Client: How does a small protein grip a site that mixes an exposed strand edge, greasy patches and charged arginines? My target is 3-hydroxydecanoyl-[acyl-carrier-protein] dehydratase, and my binder is a 71-residue minibinder.

Target: MTKQHSFEREELLQCSQGELFGPGNAQLPAPNMLMLDRVVRICEEGGHYGKGELIAELDIHPDLWFFDCHFPGDPVMPGCLGLDAMWQLVGFHLGWLGHPGRGRALGCGEVKFSGQILPDANKVTYHIHMKRVITRRLILGIADGTVSVDGREIYQANDLRVGLFTSTANF

Starting binder: DDDPDDIIIELLPGATLKINPKGETTLTMDETFMNYDLDDLDEEQAKKTLKKFHILDKIFWFINLPVKKKN

This is the structural model for those sequences.
């Protein structure tokens, strides 16, 4: 049957519990480490390389957990959570394609951080451009990505890498 | 393209943080850090990179990316 091309938060939470792609396959983190409220577009083609594209969003409000602890009196979303969100999406894409295994970030080429996400922002948008999916020995996804806050691009990432592992014991 | 006023910090071999005078930050991981062949990588080899990545992830929390600019 046809693949689903958008996902609401409830479906992302199903993914976090192994219920969207099945046991032993890609899962999103949850609850607090889930950096996505929805996937608005996911497709097998498109993006800068014609090999797949994701657009996802996180709604920003002052009550988000990281604003309380990062930092007291000086709240800002940690840049590493935006970077992690991009890895979450690459892993999600691999599971959505039907590949088996649990996702782990394996690095990136370069990430630039040139802006902040503050509590008065409205929405963060992630844009992922799939570049390669390698299915030889390890399932490996390679993508470029951006993070924008209220339409302003603030992070740019090249060669984000996520692998799918059939065993995650003893890492 | 490095500017002489940039601050360059090697976090781990092959993992570098560059900070320009505006406070804009670039994280780079090169072939020394990755140390694997994309086309022939298996799970056992990838676990070695994961261990290095987990160490780097802890360092990221201490350097607090992105940092708030003073002005």
């Amino acid at each position: 049957m046809t693949k689903q091309h958008s996902f609401e938060r409830e479906e992302l939470l199903q993914c976090s519990q192994g219920e969207l792609f099945g046991p032993g396959n890609a899962q999103l983190p949850a609850p607090n480490m889930l950096m996505l409220d929805r996937v608005v577009r996911i497709c097998e083609e498109g993006g800068h390389y014609g090999k797949g594209e994701l657009i996802a969003e996180l709604d920003i409000h002052p009550d988000l957990w990281f604003f309380d602890c990062h930092f007291p009196g000086d709240p800002v979303m940690p840049g590493c959570l935006g970077l992690d969100a991009m890895w979450q999406l690459v892993g999600f894409h691999l599971g959505w394609l039907g590949h088996p295994g649990r996702g782990r970030a394996l690095g990136c080429g370069e990430v630039k951080f040139s802006g902040q996400i503050l509590p008065d922002a409205n929405k963060v948008t992630y844009h992922i451009h799939m570049k390669r999916v390698i299915t030889r020995r390890l399932i490996l996804g390679i993508a470029d990505g951006t993070v924008s806050v209220d339409g302003r691009e603030i992070y740019q990432a090249n060669d984000l890498r996520v692998g799918l592992f059939t065993s995650t014991a003893n890492f | 393209d490095d500017d002489p006023d940039d601050i360059i910090i090697e976090l781990l071999p092959g993992a570098t943080l560059k900070i320009n005078p505006k406070g804009e930050t670039t994280l780079t991981m090169d072939e020394t850090f990755m140390n694997y062949d994309l086309d022939d990588l298996d799970e056992e080899q990838a676990k070695k990179t994961l261990k290095k990545f987990h160490i780097l992830d802890k360092i990221f929390w201490f350097i607090n990316l992105p940092v708030k600019k003073k002005n």

Consultant: It has to match backbone hydrogen bonds, nonpolar shape and charge all at once, here with a strand, a helix and their adjoining loops. All the structures and binding effects we discuss come from computation, not measurement. Each mutant is compared with the parent, meaning the best binder up to that point.

Client: What is the expected binding outcome of F53M relative to the start?

Consultant: Likely improved, so it becomes the parent. In the binder's helix, phenylalanine lies against target W87, A105 and G107. Methionine keeps those and adds target L106, which binder T49 now touches too. A flexible nonpolar chain may follow this surface more closely than a rigid ring.

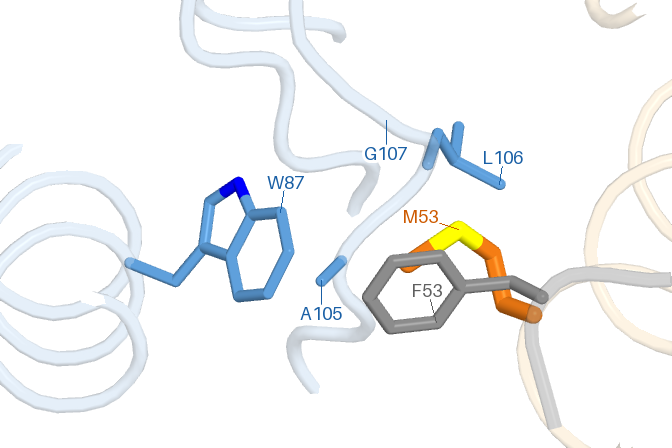
F53M beside target W87, A105, L106 and G107, with the old side chain gray, the new one orange and target residues blue. The close-ups each come from a single predicted structure, whose polar contacts are dashed; the text counts only contacts that most of the models share.

Client: Is L41V tolerated without loss of affinity?

Consultant: Yes, with predicted affinity about unchanged, so the parent stays. Either loop residue touches target L138 and forms a backbone hydrogen bond with it, an interaction that should not need the longer side chain.

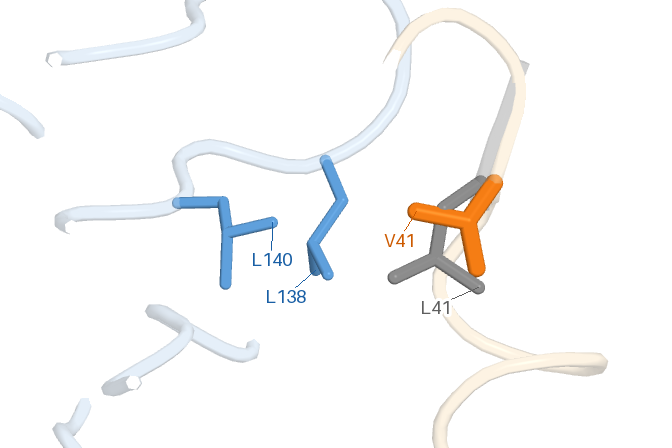
L41V beside target L138 and L140.

Client: How would you classify E43Q+M53F: affinity-enhancing, affinity-reducing or neutral?

Consultant: Affinity-reducing, by prediction. In the helix, glutamine preserves glutamate's hydrogen bonds to target T166, and phenylalanine meets the same residues as methionine, so the contacts don't explain the drop. Undoing the favorable F53M is a plausible cause, though E43Q may contribute.

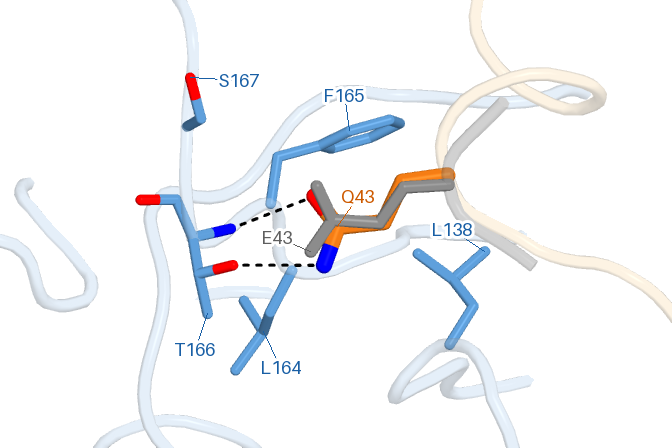
E43Q among target L138, F165, T166 and S167.

Client: Would the binder bind better or worse after K47I?

Consultant: Neither, it is expected to be similar. Lysine and isoleucine at this helix position both rest against target F171, suggesting that the contact uses the side chain's carbons more than its charge.

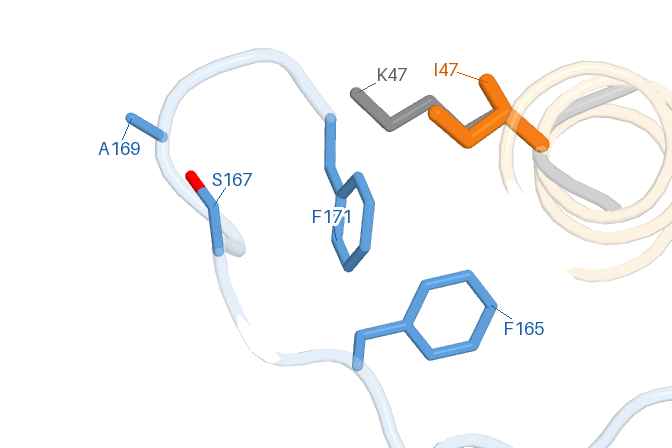
K47I near target F165, S167, A169 and F171.

Client: Does Y36F reduce the binder's affinity?

Consultant: No, modelled affinity stays much as it is. This loop tyrosine hydrogen-bonds to target R161, whereas phenylalanine, lacking the hydroxyl, finds no lasting partner. That bond apparently adds little, perhaps because water competes for it.

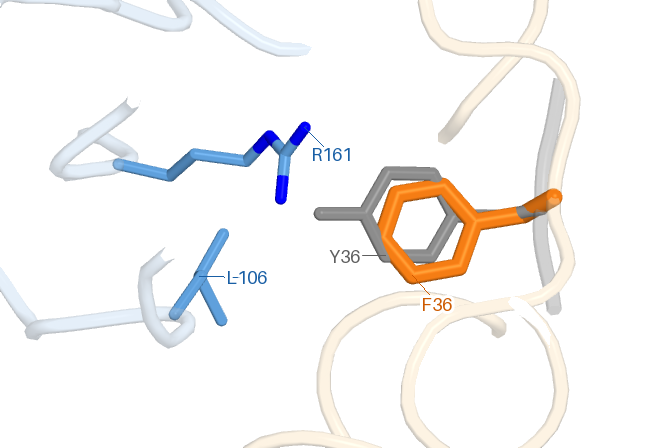
Y36F near target L106 and R161.

Client: What should I expect from T28H+M29V?

Consultant: Binding is predicted to be impaired. In the binder's strand, position 28 only grazes target G109 and E110 either way. Valine keeps methionine's backbone bond to target G109 but no longer reaches G107, and binder T26 and L27 lose contacts too. The shorter reach may matter, but the two mutations can't be separated.

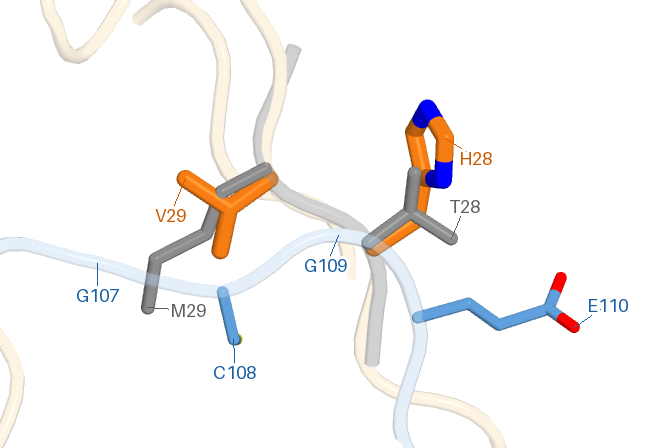
T28H+M29V along target G107, C108, G109 and E110.

Client: Can the binder take L41V+D57M without losing affinity?

Consultant: Yes, and computed affinity even improves, so both mutations enter the parent. Valine retains the contacts with target L138. In the helix, aspartate has no stable partner, while methionine reaches target W87, which binder M29 now meets as well. Since L41V alone is neutral, D57M probably supplies the gain, replacing a charge with a nonpolar chain beside an aromatic ring.

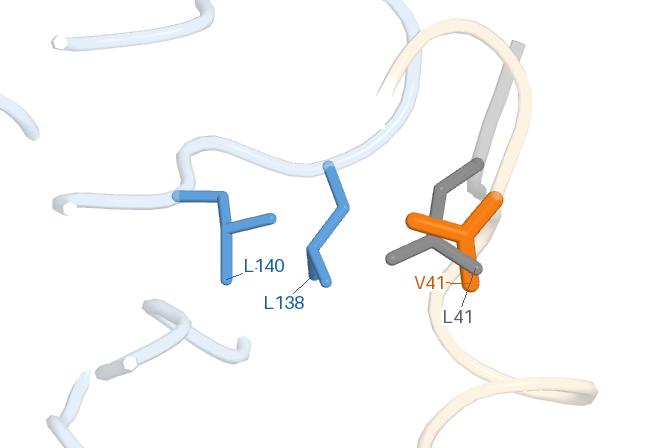
The L41V mutation beside target L138 and L140.

Client: Is E24K enhancing, reducing or neutral?

Consultant: Neutral in the predictions. Both side chains touch target S114 from the binder's strand. Neither forms a salt bridge with the target, which may be why reversing the charge matters so little.

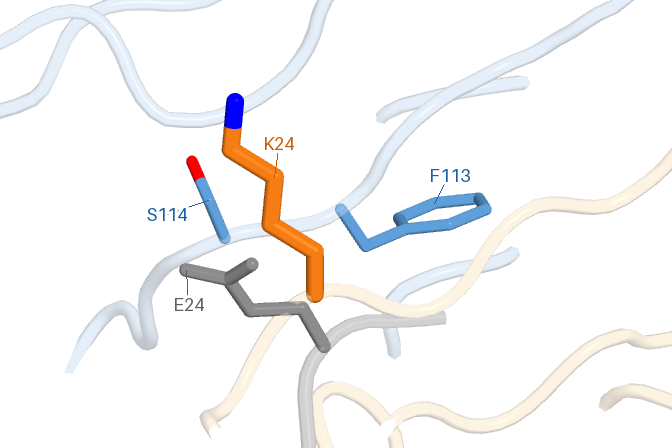
E24K beside target F113 and S114.

Client: Is binding better or worse with Y36E?

Consultant: Neither, it is predicted to be similar. In this parent, tyrosine touches target L106 and hydrogen-bonds to its backbone and to R161. Glutamate gives all that up. The backbone of binder N35 picks up a bond to target R161, possibly compensating.

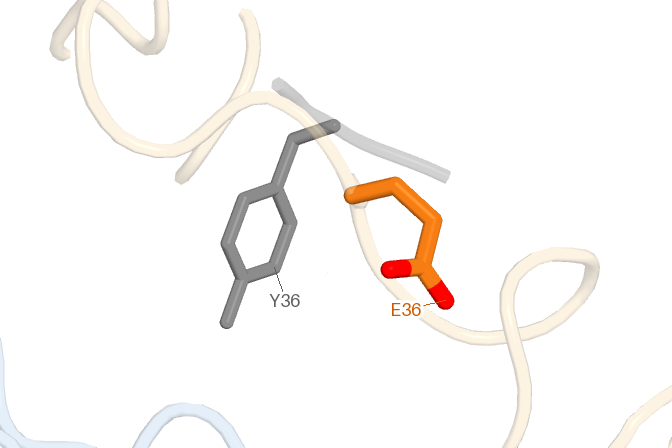
Y36E, with the old binder laid onto the new pose and no target residue close enough to draw.

Client: Does M34G+Y36F lower affinity?

Consultant: No, computed affinity holds. Binder M34 loses its contacts with target G107 and R161, and position 36 lets go of target L106 and R161. These loop side chains seem dispensable, although new contacts elsewhere, such as binder M57 with target C80, may offset the loss.

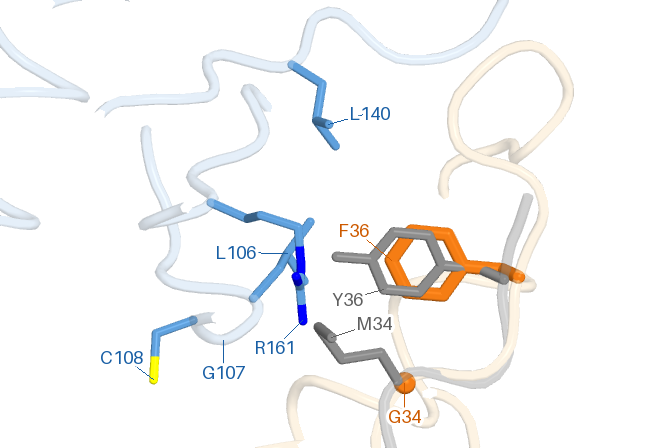
M34G+Y36F near target L106, G107, C108 and R161.

Client: How does Y36F+A46L compare with the parent?

Consultant: Its predicted binding is weaker. The helix alanine sits against target L106 and F165, while leucine touches only F165. Binder F36 lacks tyrosine's hydrogen bonds, L38 loses target I142 and R161, and binder D39 loses its salt bridge to target R132. As Y36F is otherwise tolerated, I suspect leucine's bulk displaces the loop.

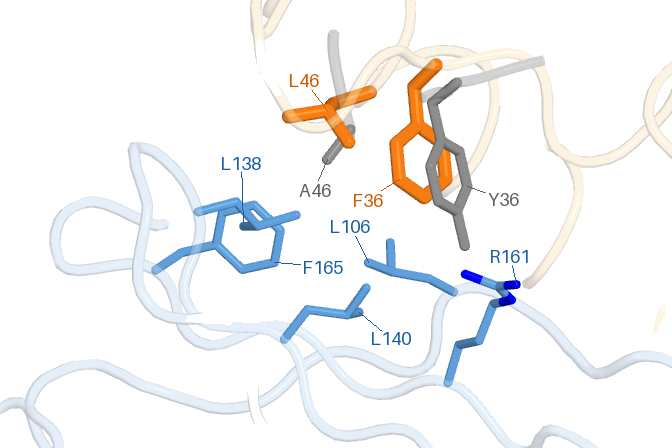
Y36F+A46L among target L106, L138, R161 and F165.

Client: Is L38Y tolerated?

Consultant: Yes, with modelled affinity essentially unchanged. Tyrosine keeps this loop leucine's contacts with target L140, I142 and R161, adds I134 and hydrogen-bonds to R161. Meanwhile, binder Y36 loses its hydrogen bonds, so the larger ring may simply trade one interaction for another.

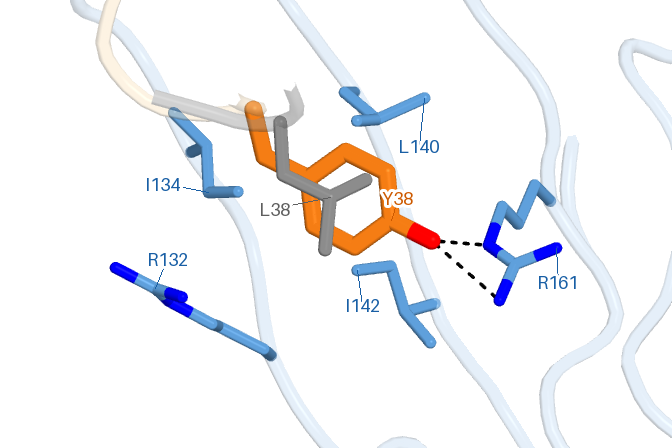
L38Y among target I134, L140, I142 and R161.

Client: How would you class D39E+H54N?

Consultant: As neutral for predicted affinity. In the loop, glutamate preserves aspartate's salt bridge to target R132 and backbone bond to R136, so either acid seems to serve. Helix position 54 makes no persistent target contact with either side chain.

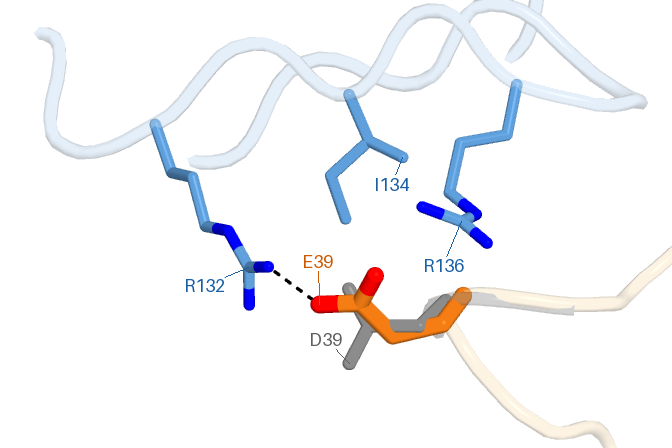
D39E near target R132, I134 and R136.

Client: Would W61F bind better or worse?

Consultant: Neither, according to the model. The helix tryptophan spans target W65, H70, P78, C80 and L81. Phenylalanine gives up target W65 and L81 but retains the rest, so a smaller aromatic ring apparently covers enough of the patch.

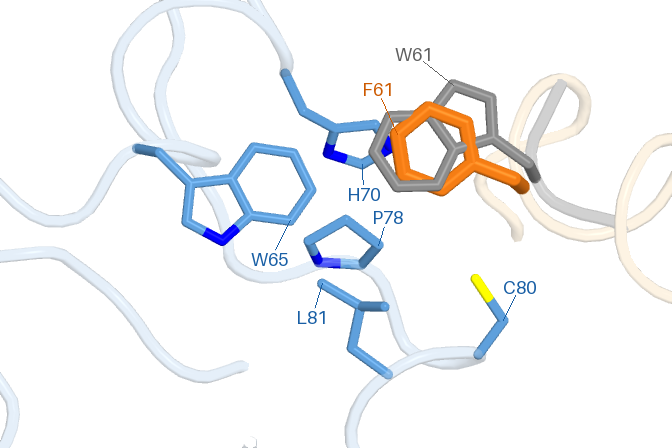
W61F among target W65, H70, P78, C80 and L81.

Client: Does L38I cost any affinity?

Consultant: No, it is expected to stay level. Isoleucine still meets target L140 and I142 and exchanges R161 for I134. Together with L38Y, this suggests a nonpolar patch that accepts several shapes.

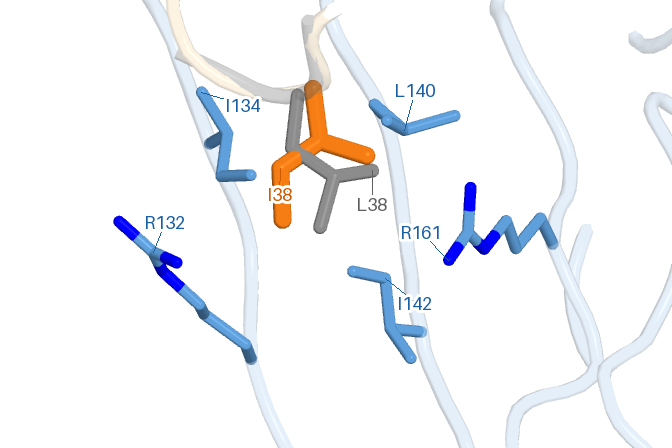
L38I among target I134, L140, I142 and R161.

Client: What is the expected outcome of L27Y+V67Y?

Consultant: Likely impaired relative to the parent. On the strand, Y27 keeps leucine's backbone bond and contact with target V111 and adds F113. In the loop after the helix, Y67 loses valine's contact with target Q116. Binder M29 also parts from target W87. Either ring could be too bulky, and this pair doesn't tell us which.

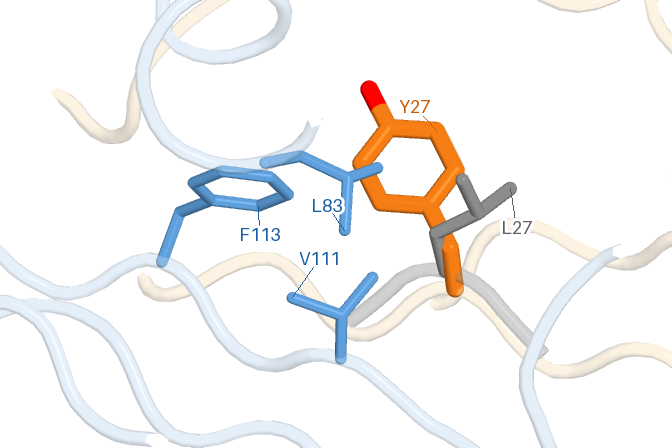
L27Y beside target L83, V111 and F113.

Client: Is M29K tolerated without loss of affinity?

Consultant: No, predicted affinity falls sharply. Methionine lies against target W87, G107 and C108 while its backbone pairs with G109. With lysine, the binder can't be placed reliably, so there are no new contacts to interpret. Burying a charge in that largely nonpolar spot is the likely problem.

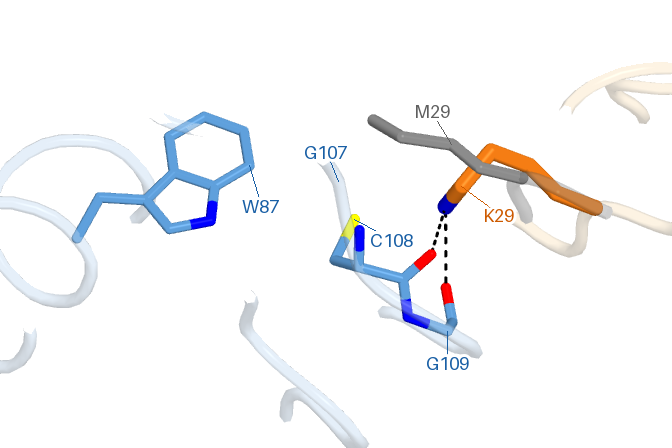
M29K with target W87, G107, C108 and G109.

Client: Is F60L affinity-enhancing, affinity-reducing or neutral?

Consultant: Affinity-enhancing in the model, and it is carried forward. The helix phenylalanine contacts target C80 and F113, whereas leucine only brushes C80. However, binder M57 now reaches target C80, and binder L65 settles against target G79 and F113. The smaller side chain may let its neighbors fit more closely.

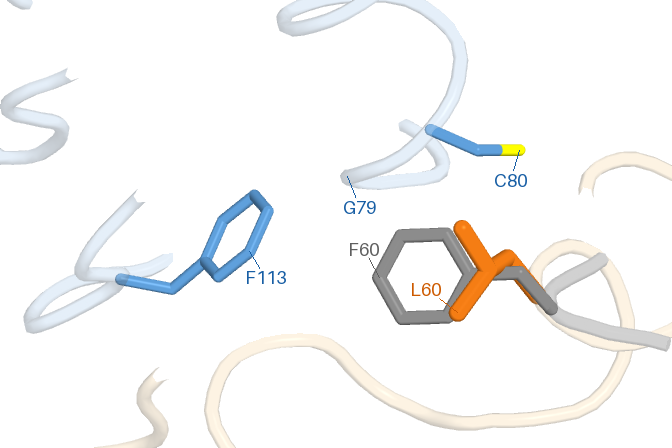
F60L near target G79, C80 and F113.

Client: Which design comes out best overall?

Consultant: The one carrying L41V+F53M+D57M+F60L. It is predicted to bind far better than the start, and its interface is modelled with confidence.

Its sequence is: DDDPDDIIIELLPGATLKINPKGETTLTMDETFMNYDLDDVDEEQAKKTLKKMHILMKILWFINLPVKKKN

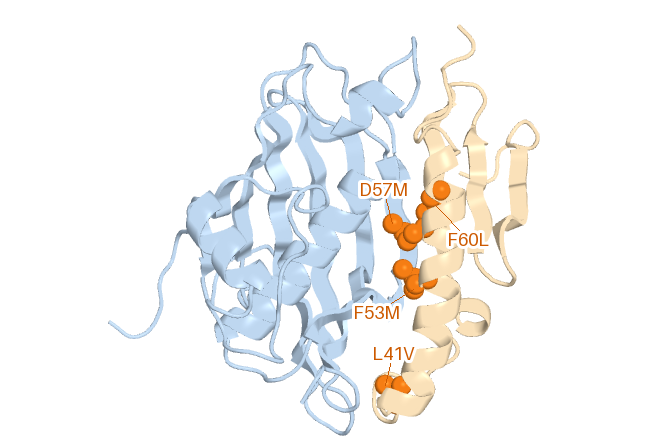
The final complex, with the target pale blue, the binder pale orange and side chains that differ from the start as orange spheres.

Client: So what does this target want from a binder?

Consultant: The predictions favor a paired strand beside a closely fitting nonpolar helix face. Binder T25, L27 and M29 make backbone hydrogen bonds to target F113, V111 and G109. Methionines at binder positions 29, 53 and 57 gather around target W87. Position 46 seems best kept small, leucine is preferred to phenylalanine at 60, and either tryptophan or phenylalanine serves at 61.

Around that core, the favored design has a sizeable hydrophobic residue at 38, an acid at 39 facing target R132, a backbone bond from 41 to target L138, and hydrogen bonds from 43 to target T166. Binder positions 24, 34, 36, 47 and 54 appear permissive for the mutations considered.

Above all, the predictions argue against lysine at 29. They also disfavor phenylalanine at 53, probably aspartate at 57 and leucine at 46, and the pairs T28H+M29V and L27Y+V67Y.